Side-chain preferences at a nanobody interface with a Gemella UPF0122 protein

An aspartate stands out on the helical surface of the target, the UPF0122 protein HMPREF1983_00499 from Gemella, placing a negative charge beside a stretch of isoleucines and glutamines. All structures and binding outcomes described here are computed rather than measured.

Target sequence: MEIEKIIQITQLYDFYSELLSEKQKQYLNDYFFYDLSLTEISENYSISKQAVSNNIKRTVAELEQFEEKLNLIKLNNERLFLLNEIKKITDNRDILDYIYQLEKLEN

Starting nanobody sequence: EVQLVESGGGLVQPGRSLTLSCAASGSISGSDYMGWYRQAPGKQRELVAAIRKNYPVYADSVKGRFTISRDNAKNSIYLQMNSLRPEDTALYYCARLYIFSPPRNYWGQGTQVTVSS

Predicted structure:
Amino acid sequence: MEIEKIIQITQLYDFYSELLSEKQKQYLNDYFFYDLSLTEISENYSISKQAVSNNIKRTVAELEQFEEKLNLIKLNNERLFLLNEIKKITDNRDILDYIYQLEKLEN
Amino acid sequence: EVQLVESGGGLVQPGRSLTLSCAASGSISGSDYMGWYRQAPGKQRELVAAIRKNYPVYADSVKGRFTISRDNAKNSIYLQMNSLRPEDTALYYCARLYIFSPPRNYWGQGTQVTVSS
Repeated sequence: MEIEKIIQITQLYDFYSELLSEKQKQYLNDYFFYDLSLTEISENYSISKQAVSNNIKRTVAELEQFEEKLNLIKLNNERLFLLNEIKKITDNRDILDYIYQLEKLEN
Repeated sequence: EVQLVESGGGLVQPGRSLTLSCAASGSISGSDYMGWYRQAPGKQRELVAAIRKNYPVYADSVKGRFTISRDNAKNSIYLQMNSLRPEDTALYYCARLYIFSPPRNYWGQGTQVTVSS
């Protein structure tokens, strides 16, 4: 799997994982963050390799659908971009303090 | 503008190690992906490693040999490169990644890594 796809999936997980079931979270964590193989995951949970693969595939599709409908990542990127642009055109301490507070609202 | 300053490159023999550093002058959230790209002569720039919070990812060509890390207090990221090969010869760039948005990468000047006997 290409590194860019892995980054996309892990970023989706960070924004949307609370909408997933506990099993969905466990399989994605093991596969994408702990770098376990489908075989290792299947052995750890005593289920077929195909069942693990199917769960991961469906979960990724759900995460993609969440971003398609909610745009939380896209909006966060635009917010951060605009905040950085404002920082470039001001040295006003009060404005900069508000910008830093806005940046901290990001989860 | 966020400025990124790469350092730590050099000429080394195959099998040796180098550590690259990237210092950022602007605000970098721990939630942002930061990464290392490389570009060899005549090739496209490719992403070799990226990190967000404590979650690194690697290209297959460097997995097990390179380690990316982040020091948020210093606004810096690092690339530990072990078991260097001639194929790792390239100009290495640090960048912030904007995967779900139009490309807005802030490129540094790069640091040259040359692996030759």

Numbering runs sequentially along each chain and follows no antibody scheme. Every edit is made in the binder, and the parent is the best design so far.

1. With Arg52His and Ile99Pro in place, the binder is predicted to outperform the starting design. In CDR2, His52 still rests against target Asp14 but gives up the arginine's salt bridge. In CDR3, Pro99 keeps the packing against target Ile7 and Gln8, adds Gln11, and makes a backbone hydrogen bond to Asn77. Proline may hold the loop in a suitable shape, although this design cannot separate the edits. Both are carried forward.

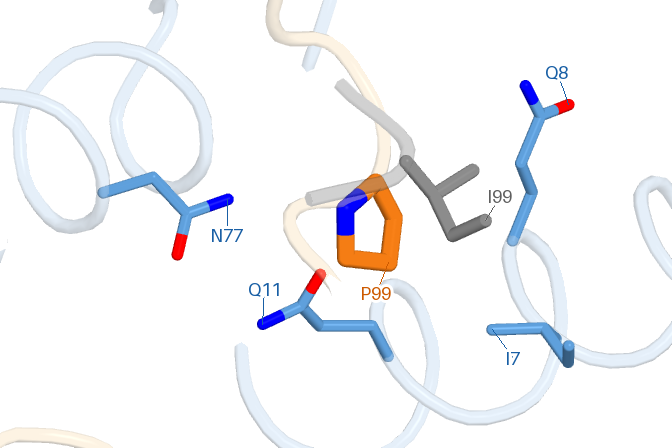
Ile99Pro, with the old side chain gray, the new one orange, and target Ile7, Gln8, Gln11 and Asn77 blue. These views use one predicted model apiece and draw its polar contacts as dashes; a bond that most other predictions lack is treated as absent in the text.

2. When it comes to Val57Ala, predicted binding stays about where it was. The shortened CDR2 side chain keeps target Ile3 but loses Ile6, and binder Ala50 parts from target Ile7. These hydrophobic contacts appear dispensable, and the parent is retained.

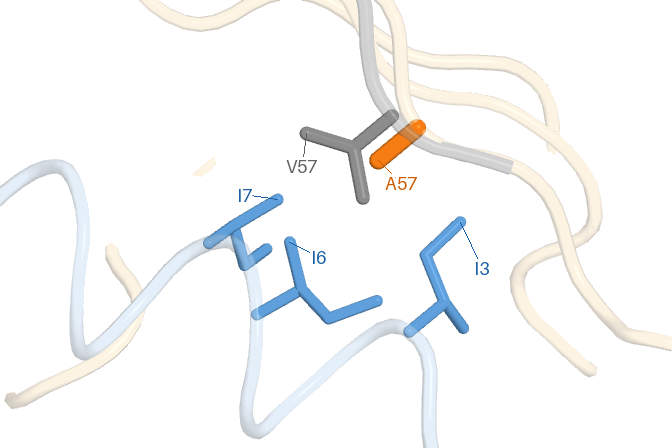
Val57Ala beside target Ile3, Ile6 and Ile7.

3. Following Ser27Thr, Asp32Gly, Tyr33Gly and Tyr55Arg, modelled binding is reduced. Without Tyr33, CDR1 loses that residue's packing against target Ile7 and Gln11 and its hydrogen bonds to Thr10 and Gln11. Binder Arg55 gains a salt bridge to target Asp14, and binder Thr27 and Ser31 form new hydrogen bonds. These gains may be too little to offset a missing ring and a more flexible loop.

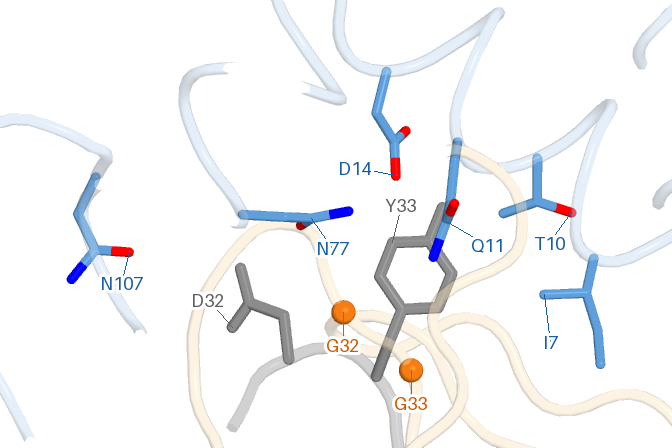
Tyr33Gly and Asp32Gly with target Ile7, Thr10, Gln11 and Asn77.

4. Carrying Lys53His and Leu97Trp, the binder is expected to bind far worse than the parent. In the parent, CDR2 Lys53 pairs with target Asp14, while CDR3 Leu97 only grazes target Ile7. Histidine is mostly neutral and tryptophan much bulkier, but the variant cannot be placed reliably, so the cause remains open.

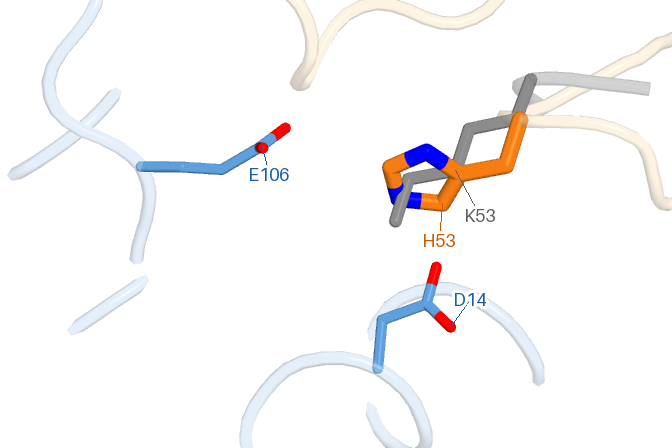
Lys53His with target Asp14 and Glu106.

5. With Tyr58Thr, Leu97Tyr, Phe100Tyr and Tyr106Val in place, the binder is predicted to fall far below the parent. No dependable complex emerges. Of the replaced residues, only CDR3 Phe100 is well engaged, lying against target Gln8, Leu12, Glu67 and Ile73. A hydroxyl may suit that partly nonpolar patch poorly, though the other edits could contribute.

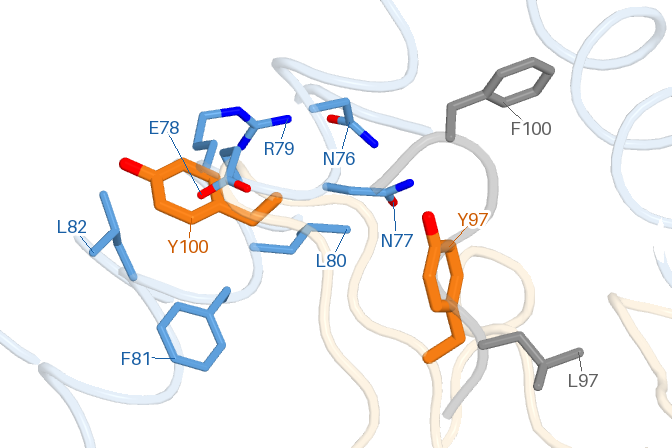
Phe100Tyr and Leu97Tyr, laid onto the parent's pose, with target Asn76 through Leu82.

6. As for Pro99Asn, computed binding gets worse. Asparagine still hydrogen-bonds to target Asn77, but the proline's packing against target Ile7, Gln8 and Gln11 disappears. A polar link to that target asparagine apparently cannot replace a compact ring seated on the helix.

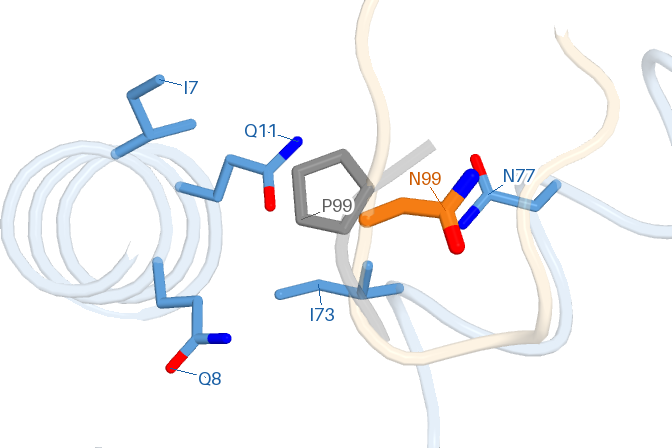
Pro99Asn among target Ile7, Gln8, Gln11 and Asn77.

7. Following Ala50Leu and Tyr55Thr, predicted binding is sharply reduced. In the parent's CDR2, Ala50 meets target Ile7 and Tyr55 lies against target Phe33. Leucine may crowd the first site and threonine fall short of the second, but the variant's position is too uncertain to tell.

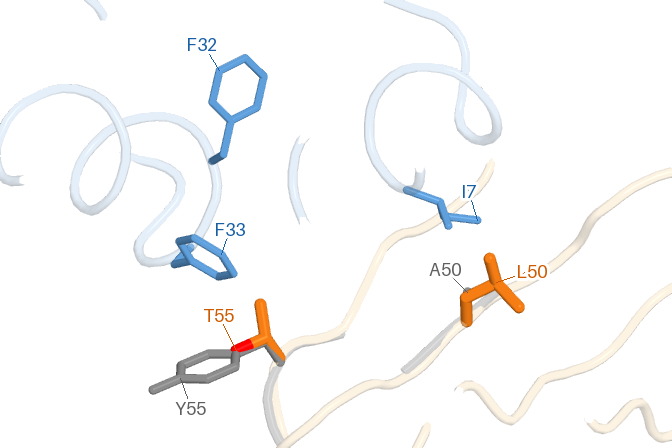
Ala50Leu and Tyr55Thr, laid onto the parent's pose, with target Ile7, Phe32 and Phe33.

8. Carrying Ala59Met and Phe100Lys, the binder is expected to bind far worse than the parent. It finds no well-defined placement. Ala59 of CDR2 only brushes target Ile3, so the likelier cause is the exchange of an aromatic ring for a charge beside target Leu12 and Ile73, although neither edit is tested alone.

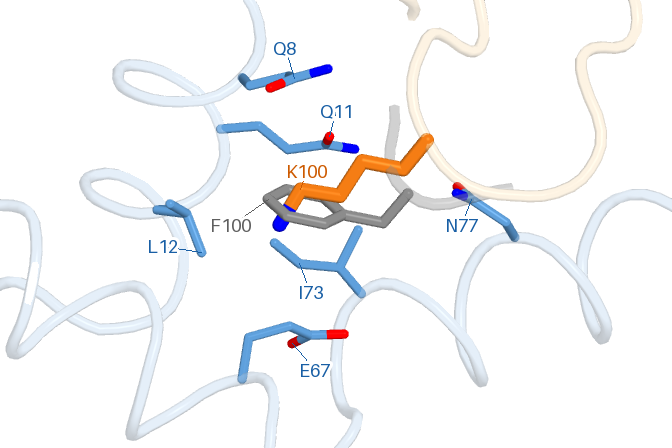
Phe100Lys with target Gln8, Leu12, Glu67 and Ile73.

9. With Tyr33Phe and Ser101Asp in place, the binder is predicted to underperform the parent by a wide margin. The modelled complex is unreliable. Phenylalanine keeps the ring of binder Tyr33 but has no hydroxyl to offer target Thr10 and Gln11. Aspartate adds a charge to CDR3 where serine lightly touches target Lys74, Asn77 and Glu78. This design alone cannot distinguish their effects.

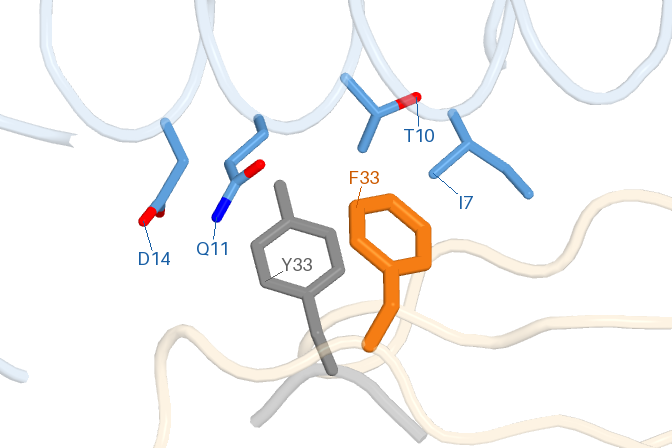
Tyr33Phe beside target Ile7, Thr10, Gln11 and Asp14.

10. When it comes to Pro99Gln and Arg104Phe, modelled binding gets worse. Gln99 retains target Ile7 and Gln8 but loses Gln11 and the hydrogen bond to Asn77. Further along CDR3, Phe104 still meets target Phe81 but cannot form the arginine's salt bridge to target Glu78. Either loss could account for the decline.

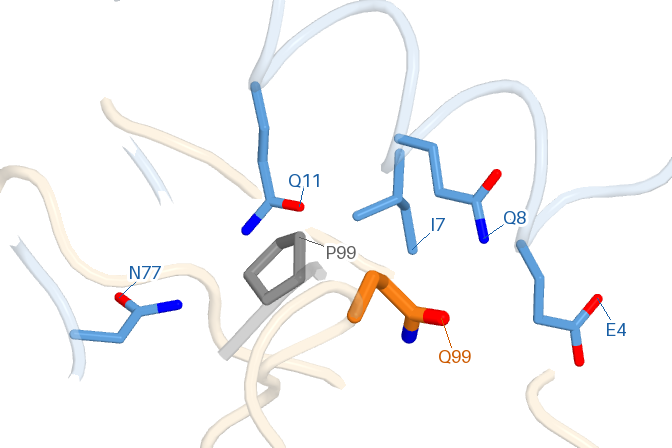
Pro99Gln with target Ile7, Gln8, Gln11 and Asn77.

11. Following Tyr58Gly, predicted binding is essentially unaltered. This CDR2 position makes only glancing contact with target Ile3, with or without the ring. Elsewhere, binder Tyr33 loses its hydrogen bond to the side chain of target Thr10, and framework Lys63 its salt bridge to target Asp35. New contacts with target Ile7, Phe81 and Lys87 may compensate. The parent is kept.

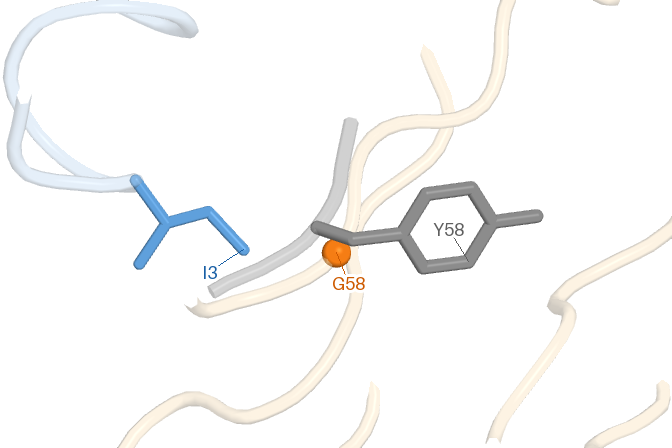
Tyr58Gly beside target Ile3.

12. Carrying Asp32Ser, Tyr58Phe, Tyr98Trp and Ser101Arg, the binder is expected to bind far worse than the parent. Tyr98 and Ser101 of the parent's CDR3 both lie near target Asn77, where larger side chains might not fit. Without a trustworthy model of the variant, the contacts cannot settle this.

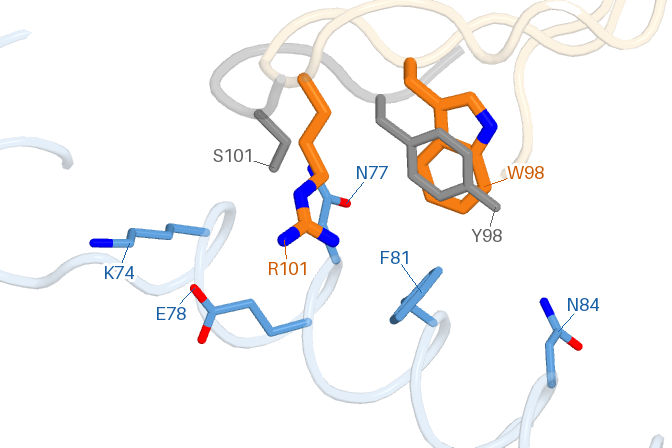
Ser101Arg and Tyr98Trp with target Lys74, Asn77, Glu78 and Phe81.

13. With Ala50Gln in place, the binder is predicted to fall far short of the parent. A long polar side chain replaces a methyl group next to target Ile7, and no clear binding mode remains. Together with the leucine in design 7, this suggests that binder position 50 has little spare room.

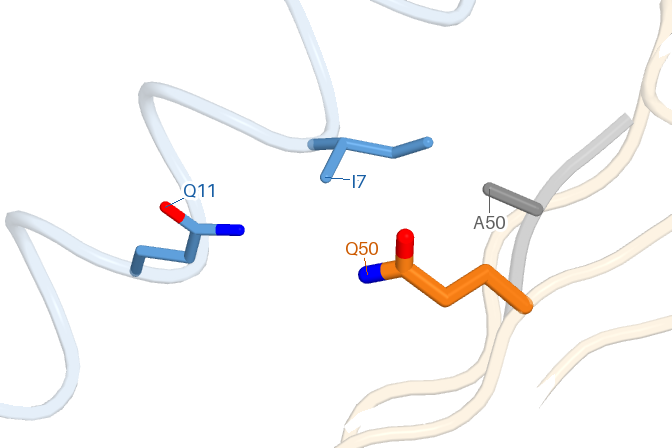
Ala50Gln beside target Ile7 and Gln11.

14. As for Ser27Thr, Tyr55Val, Tyr98Pro and Ser101Asp, computed binding gets much worse. The edits remove the aromatic rings that lie against target Phe33 and Asn77, and a proline directly before binder Pro99 may distort CDR3. The variant has no convincing placement, and no single edit can be blamed.

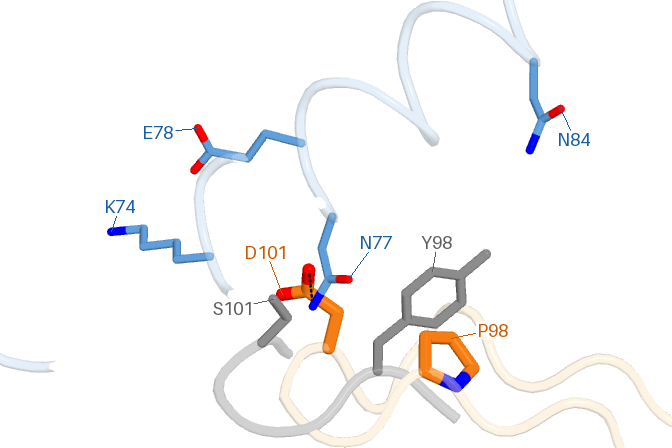
Ser101Asp and Tyr98Pro with target Lys74, Asn77, Glu78 and Asn84.

15. Following Ser101Asp alone, predicted binding is enhanced. Asp101 sits close to the like charge of target Glu78, so its own contacts do not explain the gain. A small shift may be responsible, since framework Leu47 now reaches target Glu4 and binder Phe100 reaches target Gln11, while binder Ala50 leaves target Ile7. The edit is carried forward. Design 9 differs from this one only by Tyr33Phe, which points to the missing hydroxyl as the cause of that decline.

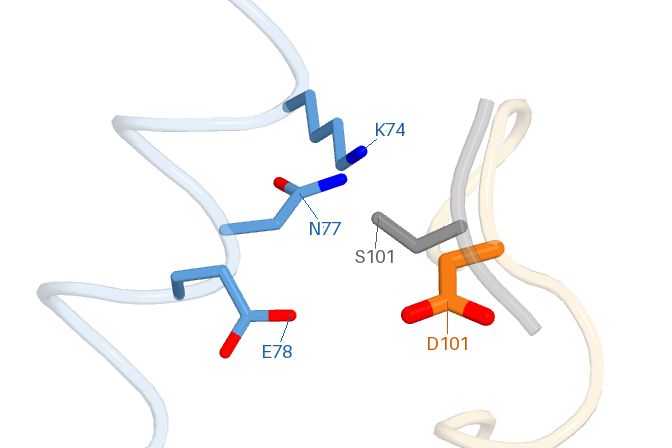
Ser101Asp beside target Lys74, Asn77 and Glu78.

16. Carrying Lys53Asn, Val57Ala, Tyr98Phe and Pro103Gly, the binder is expected to bind better than its new parent. Asn53 gives up the salt bridge to target Asp14, Ala57 loses target Ile6, and Phe98 stays against target Asn77. Position 103 in CDR3 has no lasting contact before or after. The contacts do not explain the improvement, and all four edits are carried forward together.

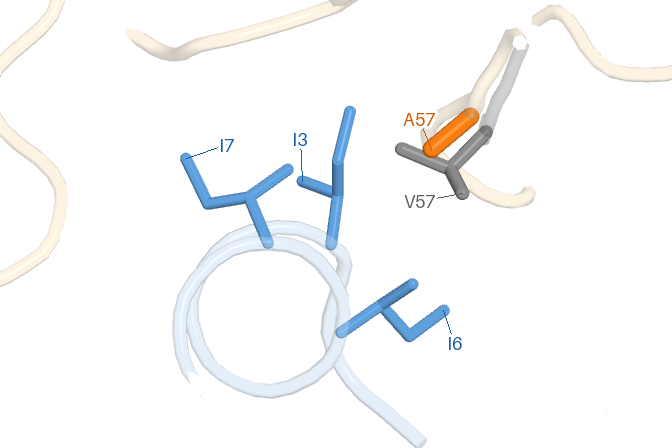
Val57Ala with target Ile3, Ile6 and Ile7.

17. With Pro99Ile in place, the binder is predicted to underperform the parent badly. The restored isoleucine meets target Glu4, Ile7 and Gln8, but loses Gln11 and the backbone hydrogen bond that the parent's proline makes to target Gln8. This reversal isolates position 99 and suggests that proline's shape matters more than hydrophobic bulk.

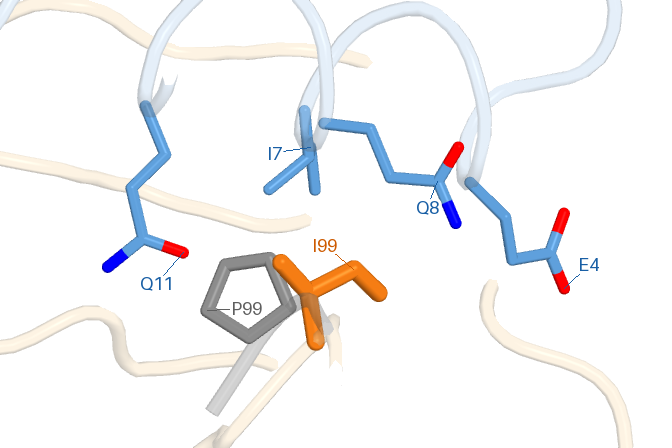
Pro99Ile among target Glu4, Ile7, Gln8 and Gln11.

18. When it comes to Tyr55Phe, Arg96Gln, Pro99Tyr and Phe100Leu, modelled binding gets far worse. Tyr99 leaves target Ile7 and Gln8 for Phe15 and Ile73, while Leu100 keeps most of the phenylalanine's partners. Phe55 holds target Phe33 and adds Tyr34, and CDR3 Gln96 loses only a faint contact with target Leu80. Losing the proline is a plausible cause, consistent with its other replacements, but is not isolated here.

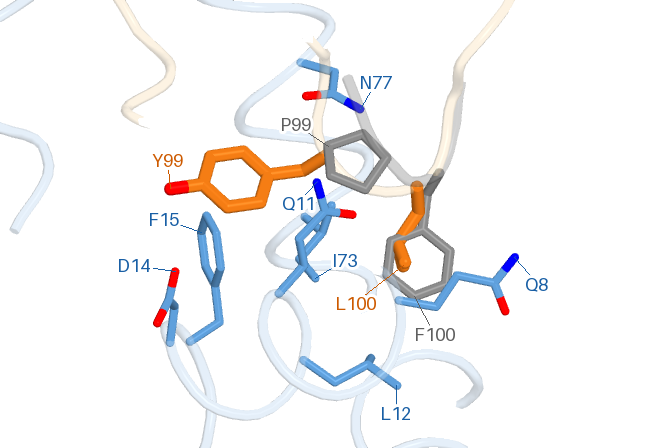
Pro99Tyr and Phe100Leu with target Gln8, Gln11, Leu12, Phe15 and Ile73.

Design 16 is the best overall and is predicted, with a confidently modelled interface, to bind far better than the starting nanobody. It carries Arg52His, Lys53Asn, Val57Ala, Tyr98Phe, Ile99Pro, Ser101Asp and Pro103Gly.

Final sequence: EVQLVESGGGLVQPGRSLTLSCAASGSISGSDYMGWYRQAPGKQRELVAAIHNNYPAYADSVKGRFTISRDNAKNSIYLQMNSLRPEDTALYYCARLFPFDPGRNYWGQGTQVTVSS

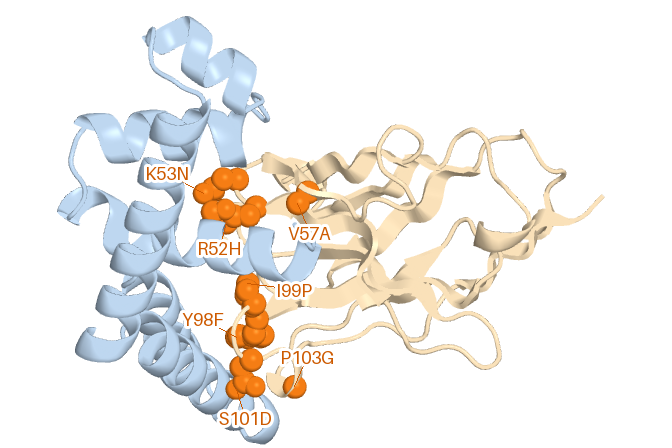
The final complex, with the target pale blue, the binder pale orange, and side chains that differ from the start as orange spheres.

The predictions favor a binder that fits closely against the target helix from Ile7 to Leu12. The clearest preferences are for proline at binder position 99, against target Ile7, Gln8 and Gln11, and for tyrosine at 33, hydrogen-bonded to the target backbone at Thr10 and Gln11. A small residue at 50 and aspartate at 101 are also favored. Combined edits give weaker support for keeping binder Phe100 against target Leu12 and Ile73, an aromatic ring at 55 against target Phe33, and binder Arg104 beside target Glu78 and Phe81.

Salt bridges to target Asp14 appear unnecessary, and binder positions 57 and 58 tolerate smaller residues. The predictions argue against enlarging binder Ala50, removing the hydroxyl of Tyr33, replacing Pro99 and, less certainly, placing a polar or charged group at position 100.